User: The target is a PaaD-like protein (DUF59) from Cardiobacterium hominis, involved in Fe-S cluster assembly.

Target sequence: MGAANKPRSDKNHHTDDKQQNPKGHPMTTDADTLPYDPDNVPYNKDPDDPGLSPVEKDIILALKGVYDPEIPVDIYELGLIYALKYNKKTGKTDIHMTLTAPGCPVAGVMPDWVKDAVEAVDGVLECEVHMEWDPPWGMEMMSLRAKIELNMI

Starting minibinder: ESPREEFIRRHRELLEEFRRIKSEIRERRARGGDEEELRREHRRAFREYLREMEELVEEYRRALREERRRQ

The predicted pose of the binder on its target:
Amino acid sequence: MGAANKPRSDKNHHTDDKQQNPKGHPMTTDADTLPYDPDNVPYNKDPDDPGLSPVEKDIILALKGVYDPEIPVDIYELGLIYALKYNKKTGKTDIHMTLTAPGCPVAGVMPDWVKDAVEAVDGVLECEVHMEWDPPWGMEMMSLRAKIELNMI
Amino acid sequence: ESPREEFIRRHRELLEEFRRIKSEIRERRARGGDEEELRREHRRAFREYLREMEELVEEYRRALREERRRQ
């Protein structure tokens, strides 16, 4: 009766229990829950936002270098990034992202593409990609620029 | 090969090429290479990767428009 390794979202999330570290983490998002507000996605900071470090700006630029083959716009303008967390002390980046459809044929490779692109940024030592399905992605998450480029408006 | 399959293949190839360049820079850094020179090479490779990816997407969009016109 071997349990099929079903592609349930909890598998993408269950190993973080090894995180075991609320006390090494005093004032940032401390939740065993989401590091983002599901009612306030996507993460869409302007790369020229003065609150961003140079590394964070480059992480955004790297994300804009990853394209969705089904909707050929970069994944940042599509609104697929739900959270971007760069730890300047360790060089680790955590990316929380989704896909335009859960059964997308590129679902198996998109996280690898994102990891590779973000780890290519000078100052990033490691990138971990977390797949998220809540909220589900919709076309309203696309930037105005993306909608114009696709002739939607 | 469809335009979509070609796009996915070439997207992967560009990423793999950039990863190889980063690996070479990382090895040179570990051997005591000049940090300033290595950062400049890294930045240059990053800009070139982004440019090549934009060109790939433009080619793909054109191919999709041609396909739609034939249908």

How does this design sit?

Advisor: All structures and outcomes here are computed, not measured. The 71-residue binder uses two helices. The first lies along the target's Trp113, Asp116 and Ala120. The second runs from the target's Asp58 and Leu61 to the loop carrying Tyr67, Pro69 and Pro72, which both helices touch. Each mutant is compared with the incumbent, the best design so far.

User: The first mutant combines R19K and E54A. Arg19, in helix 1, forms a salt bridge with the target's Asp116, while Glu54, in helix 2, grazes Tyr67. Should this count as a gain of binding?

Advisor: Yes, it is predicted to gain binding and becomes the incumbent. Lys19 keeps the salt bridge, and Ala54 makes no lasting contact. Removing a negative charge may suit this acidic surface, but neither mutation can be credited alone.

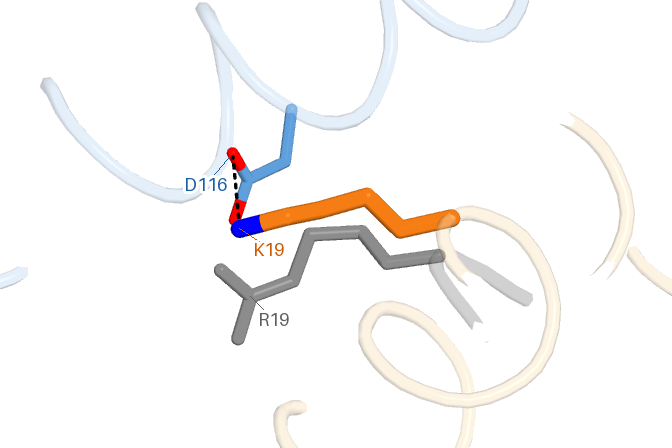
R19K beside Asp116, with the old side chain gray, the new one orange and target residues blue. These views use one predicted model apiece and draw its polar contacts as dashes; the text counts only contacts that most of the models share.

User: How do K19M and L50N together alter recognition? Lys19 pairs with the target's Asp116, and Leu50, in helix 2, rests against its Leu61.

Advisor: Predicted recognition worsens sharply, and no reliable binding pose emerges. Methionine removes a charge and asparagine puts a polar group at a hydrophobic contact, so either could be responsible.

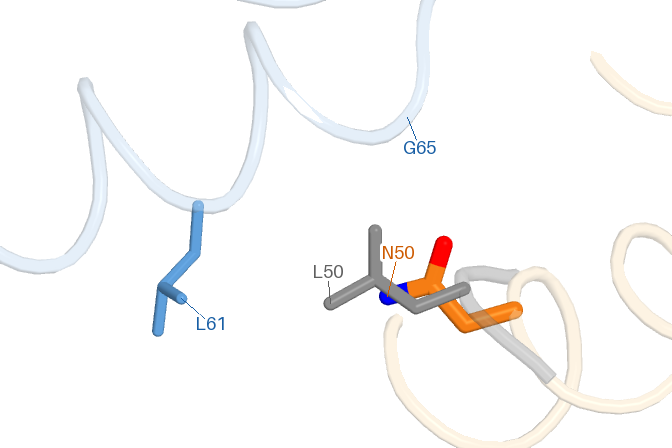
L50N, placed on the incumbent's pose, near the target's Leu61 and Gly65.

User: Phe18, in helix 1, covers the target's Ala120. Is it true that F18H would leave binding unaffected?

Advisor: No, predicted binding drops steeply. His18 still touches Ala120, but the binder's Leu15 loses contact with Asp116. The smaller, more polar ring is probably a poorer cover for alanine's methyl group.

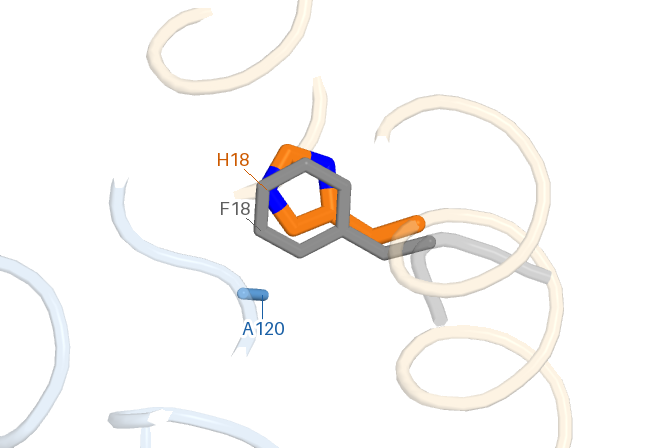
F18H next to the target's Ala120.

User: K19R changes the partner of the target's Asp116, and L64F changes a leucine that just brushes its Pro72. Does this pair gain binding?

Advisor: No, it is predicted to lose heavily, with no dependable pose. Arginine reaches Asp116 in the starting design, which casts some suspicion on the bulky Phe64, but the effects are not separated.

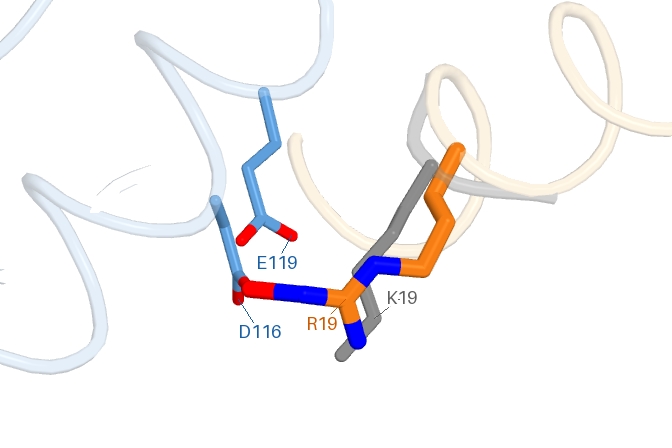
K19R near the target's Asp116 and Glu119.

User: Leu15, in helix 1, nestles against the target's Trp113, Asp116 and Ala117. Phe46, in helix 2, lies on Asp58, Leu61 and Ala62. What do L15F and F46N do to recognition?

Advisor: It becomes far worse in the prediction, and the binder's placement is uncertain. Phe15 may crowd its site, while Asn46 gives up a broad hydrophobic face. Either or both could matter.

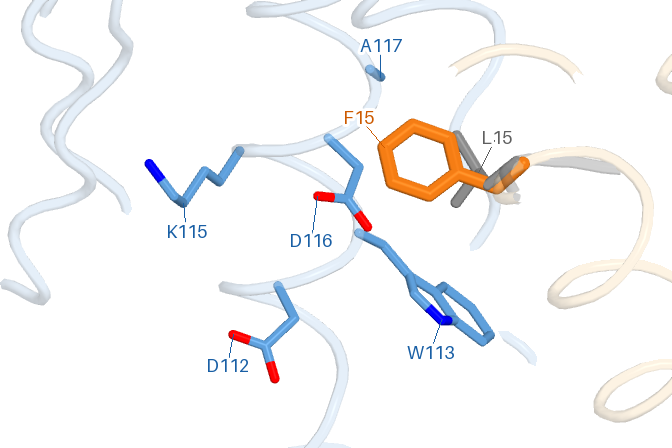
L15F, placed on the incumbent's pose, among the target's Trp113, Asp116 and Ala117.

User: Arg61, in helix 2, hydrogen-bonds to the backbone of the target's Pro72 and forms a salt bridge with Glu149. Would R61Y leave binding as it is?

Advisor: No, expected binding falls a long way, and no convincing pose remains. Tyrosine lacks the positive charge and flexible reach that probably let arginine serve both partners.

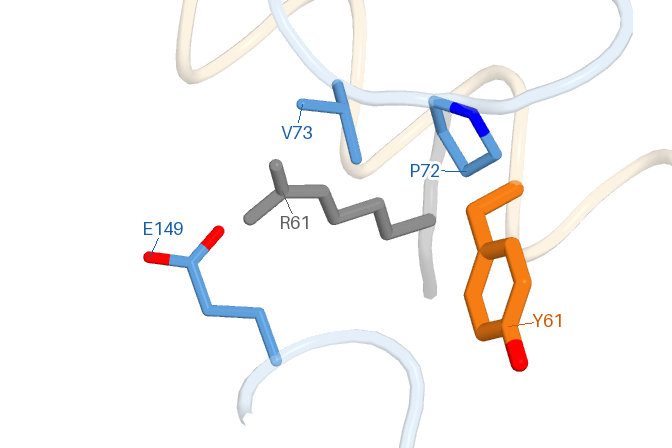
R61Y near the target's Pro72, Val73 and Glu149.

User: Should K19Q, replacing only the lysine paired with the target's Asp116, be considered a gain-of-binding mutant?

Advisor: No, a large loss is predicted, without a trustworthy pose. Glutamine is fairly long and can hydrogen-bond, but it is neutral, which suggests that the charge matters.

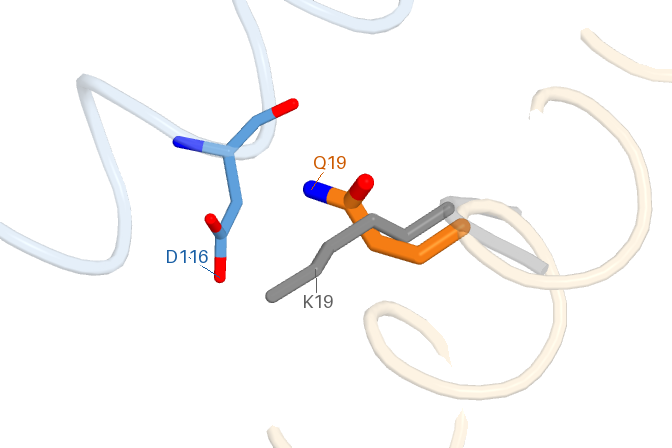
K19Q, placed on the incumbent's pose, beside the target's Asp116.

User: Arg43, in helix 2, forms a salt bridge with the target's Asp58. How does R43M alter recognition?

Advisor: Modelled recognition worsens. Met43 only skims Asp58, probably because its nonpolar chain offers a carboxylate little.

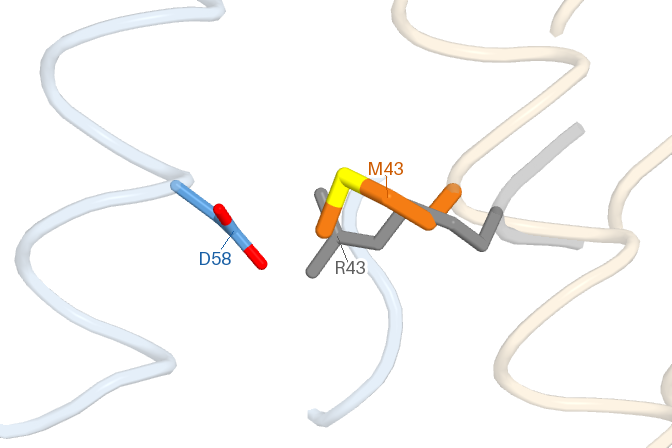
R43M beside the target's Asp58.

User: K19M and R43Y replace the binder's salt-bridge partners for Asp116 and Asp58. Is binding unaffected?

Advisor: No, it is predicted to drop greatly. Met19 still lies against Asp116, and Tyr43 touches and hydrogen-bonds to Asp58, but both charge pairs are gone, as is Leu15's contact with Asp116. Neutral contacts apparently cannot replace them, though each mutation's share is unknown.

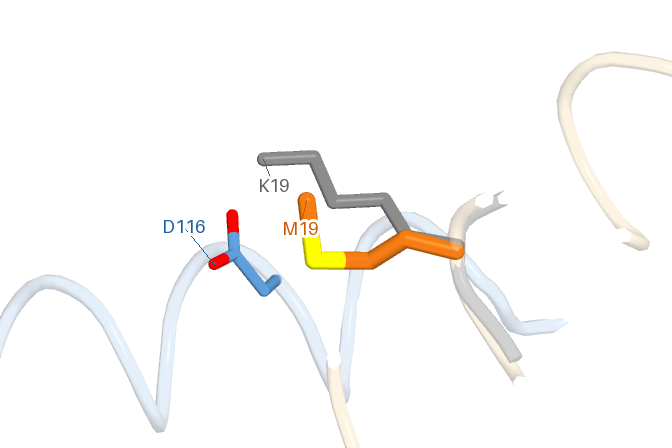
K19M beside the target's Asp116.

User: His11, in helix 1, touches the target's Val66 and Trp113 and hydrogen-bonds to the backbone of Tyr67. Does H11V gain binding?

Advisor: No, it loses much of its predicted binding. Val11 retains only the Trp113 contact. It seems too short to span from that helix to the loop, and its side chain cannot hydrogen-bond.

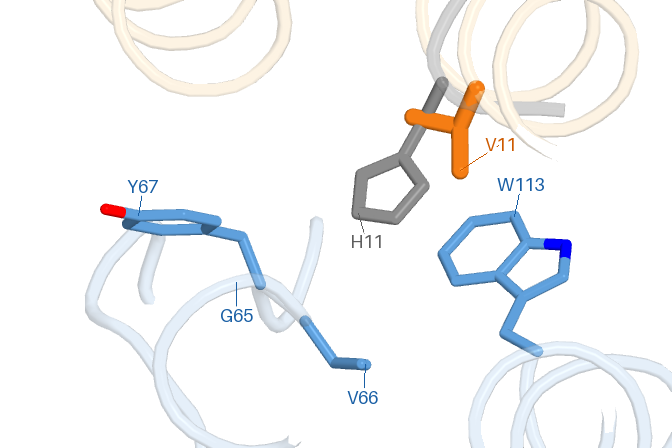
H11V among the target's Gly65, Val66, Tyr67 and Trp113.

User: How does K19N, another replacement for the lysine facing the target's Asp116, affect recognition?

Advisor: Computed recognition is much poorer, with no well-defined pose. Asparagine is short and uncharged. Every mutant with a neutral residue here fares badly, consistent with Asp116 needing a positive partner.

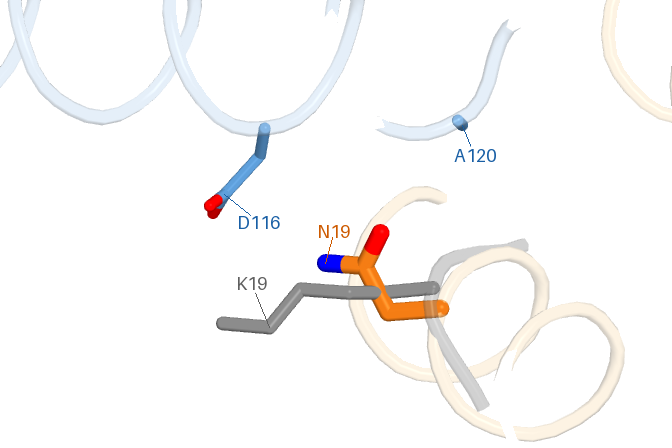
K19N, placed on the incumbent's pose, near the target's Asp116 and Ala120.

User: Val57, in helix 2, sits against the target's Tyr67. Is it true that V57A would make no difference?

Advisor: No, predicted binding rises, and this mutant becomes the incumbent. Ala57 still touches Tyr67, and the binder's His11 now packs against that residue too. Alanine may let the ring settle between the helices, and it also favors helix formation more than valine does.

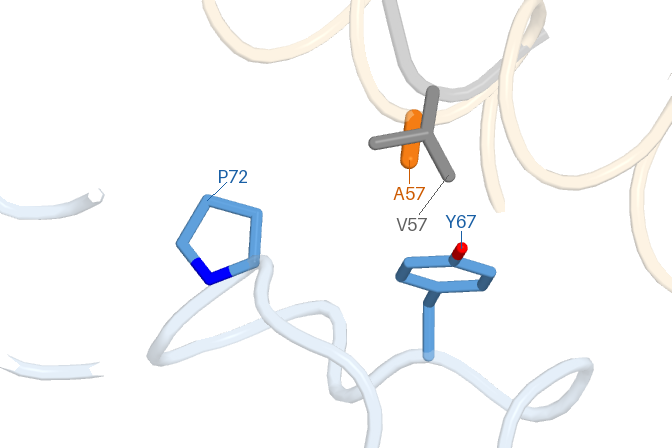
V57A near the target's Tyr67 and Pro72.

User: In helix 2, Leu50 contacts the target's Leu61, and Met53 contacts Gly65 and Tyr67. Is L50M with M53L a gain-of-binding mutant?

Advisor: No, the predicted loss is large, and no pose is credible. Both positions stay hydrophobic, so side-chain shape may matter, but the contacts do not reveal which mutation does the damage.

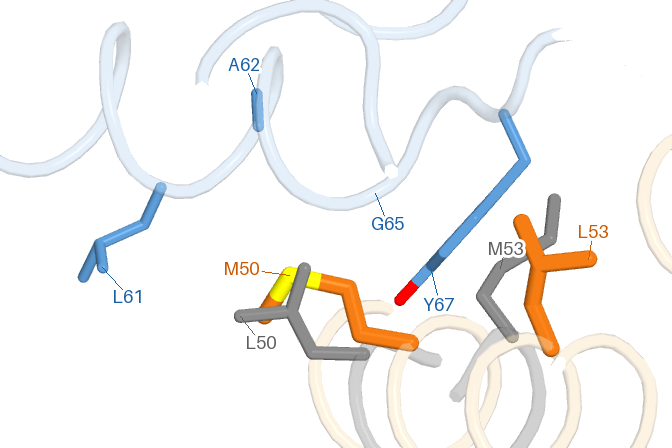
L50M and M53L near the target's Leu61, Ala62, Gly65 and Tyr67.

User: Lys22, in helix 1, touches the target's Ala120 and hydrogen-bonds to the backbone of Glu119, Val121 and Val124. How does K22V change recognition?

Advisor: Recognition is predicted to improve, making this the incumbent. Val22 keeps the Ala120 contact, and the binder's Arg26 takes over all three backbone partners. Meanwhile, His42 loses its Val121 contact and its bond to the Asp122 backbone, and Met53 leaves Gly65. Valine plausibly supplies nonpolar packing while making room for the arginine.

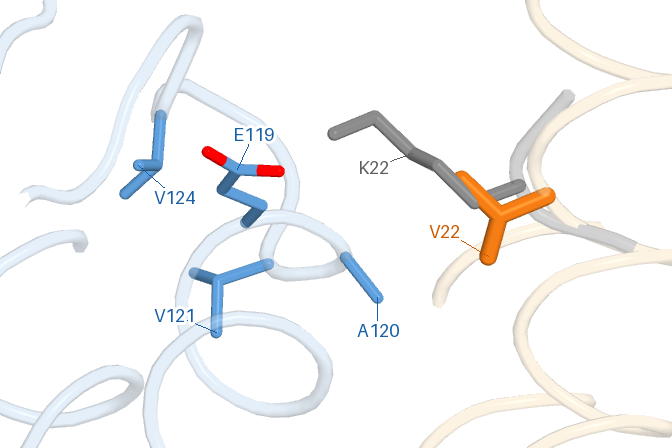
K22V near the target's Glu119, Ala120, Val121 and Val124.

User: Arg29, in helix 1, forms a salt bridge with the target's Asp122. Would R29T leave binding unaffected?

Advisor: Yes, predicted binding is essentially the same, so the incumbent stays. Thr29 has no persistent target contact. The lost bridge may be too exposed to water to contribute much.

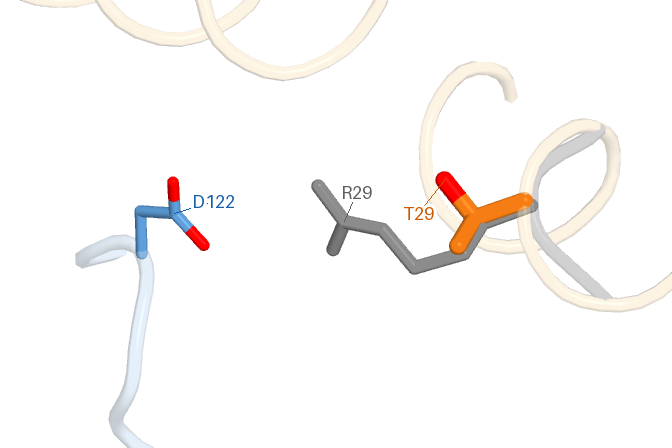
R29T near the target's Asp122.

User: Phe7, in helix 1, lies on the target's Tyr67 and Pro69. Should F7N be considered a gain?

Advisor: No, it is predicted to be neutral and is not kept. Asn7 only grazes Pro69, and His11 loses its bond to the Tyr67 backbone, while Met53 regains Gly65. These contacts do not readily explain why losing the ring costs so little.

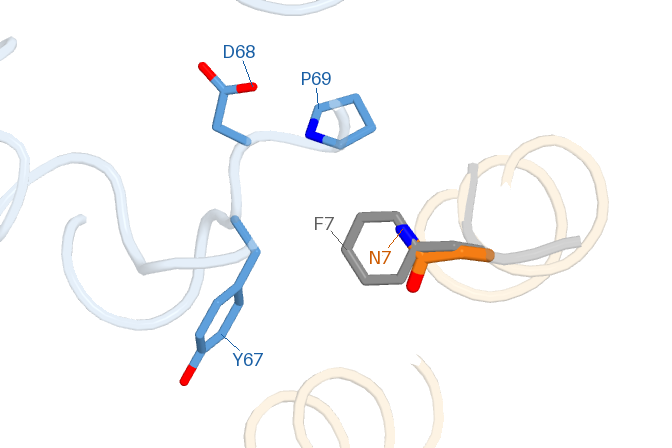
F7N near the target's Tyr67, Asp68 and Pro69.

User: In helix 1, Glu16 sits near the target's like-charged Asp116, and Val22 touches Ala120. How do E16D and V22I alter recognition?

Advisor: Modelled recognition is about the same, and the incumbent stands. Asp16 makes no stable contact, and Ile22 stays on Ala120. The binder's Arg12 gains a bridge to Asp116, Arg4 touches Pro105, and His42 bonds to the Asp122 backbone again. However, Leu15 loses its packing against Asp116, and Arg61 against Glu149. These shifts may cancel.

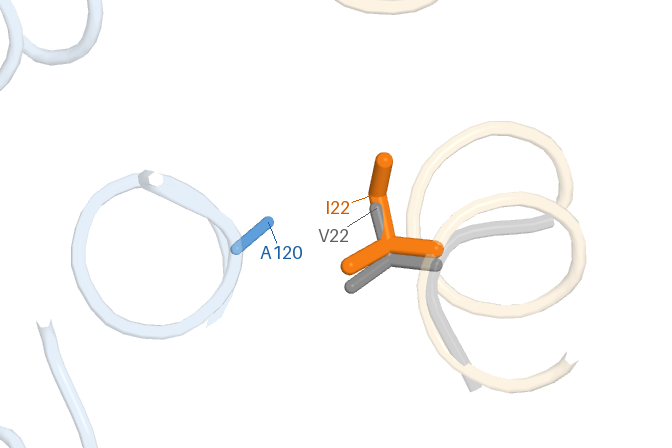
V22I beside the target's Ala120.

User: Which design is best overall?

Advisor: The one carrying R19K, K22V, E54A and V57A. Its modelled interface is confident, and it is predicted to bind far better than the starting design.

Final sequence: ESPREEFIRRHRELLEEFKRIVSEIRERRARGGDEEELRREHRRAFREYLREMAELAEEYRRALREERRRQ

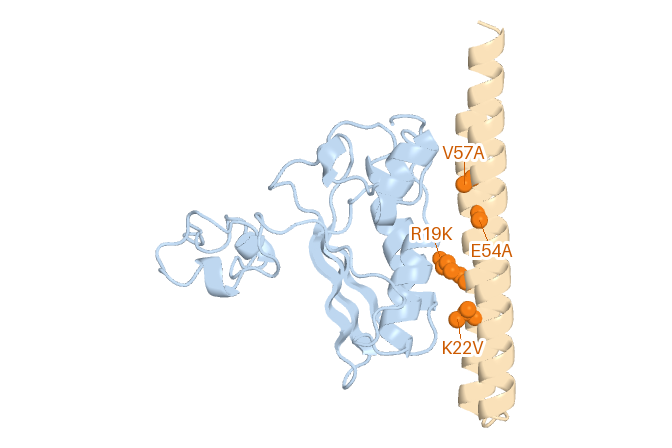
The final complex, with the target pale blue, the binder pale orange and side chains that differ from the start as orange spheres.

User: What does this target want from a binder?

Advisor: The predictions favor positive side chains facing three target carboxylates: Lys19 at Asp116, Arg43 at Asp58 and Arg61 at Glu149. They also favor Phe18 over Ala120, and His11 spanning Trp113 and the Tyr67 loop. Small alanine suits binder position 57, as does a compact hydrophobic residue at 22, with Arg26 bonding to the nearby target backbone.

The binder's Leu15, Phe46, Leu50 and Met53 form hydrophobic contacts that seem worth keeping, although the evidence comes only from paired mutations. Phe7 and Arg29 appear individually replaceable. The predictions argue against neutral residues at 19, 43 or 61, a more polar ring at 18, and a short side chain at 11.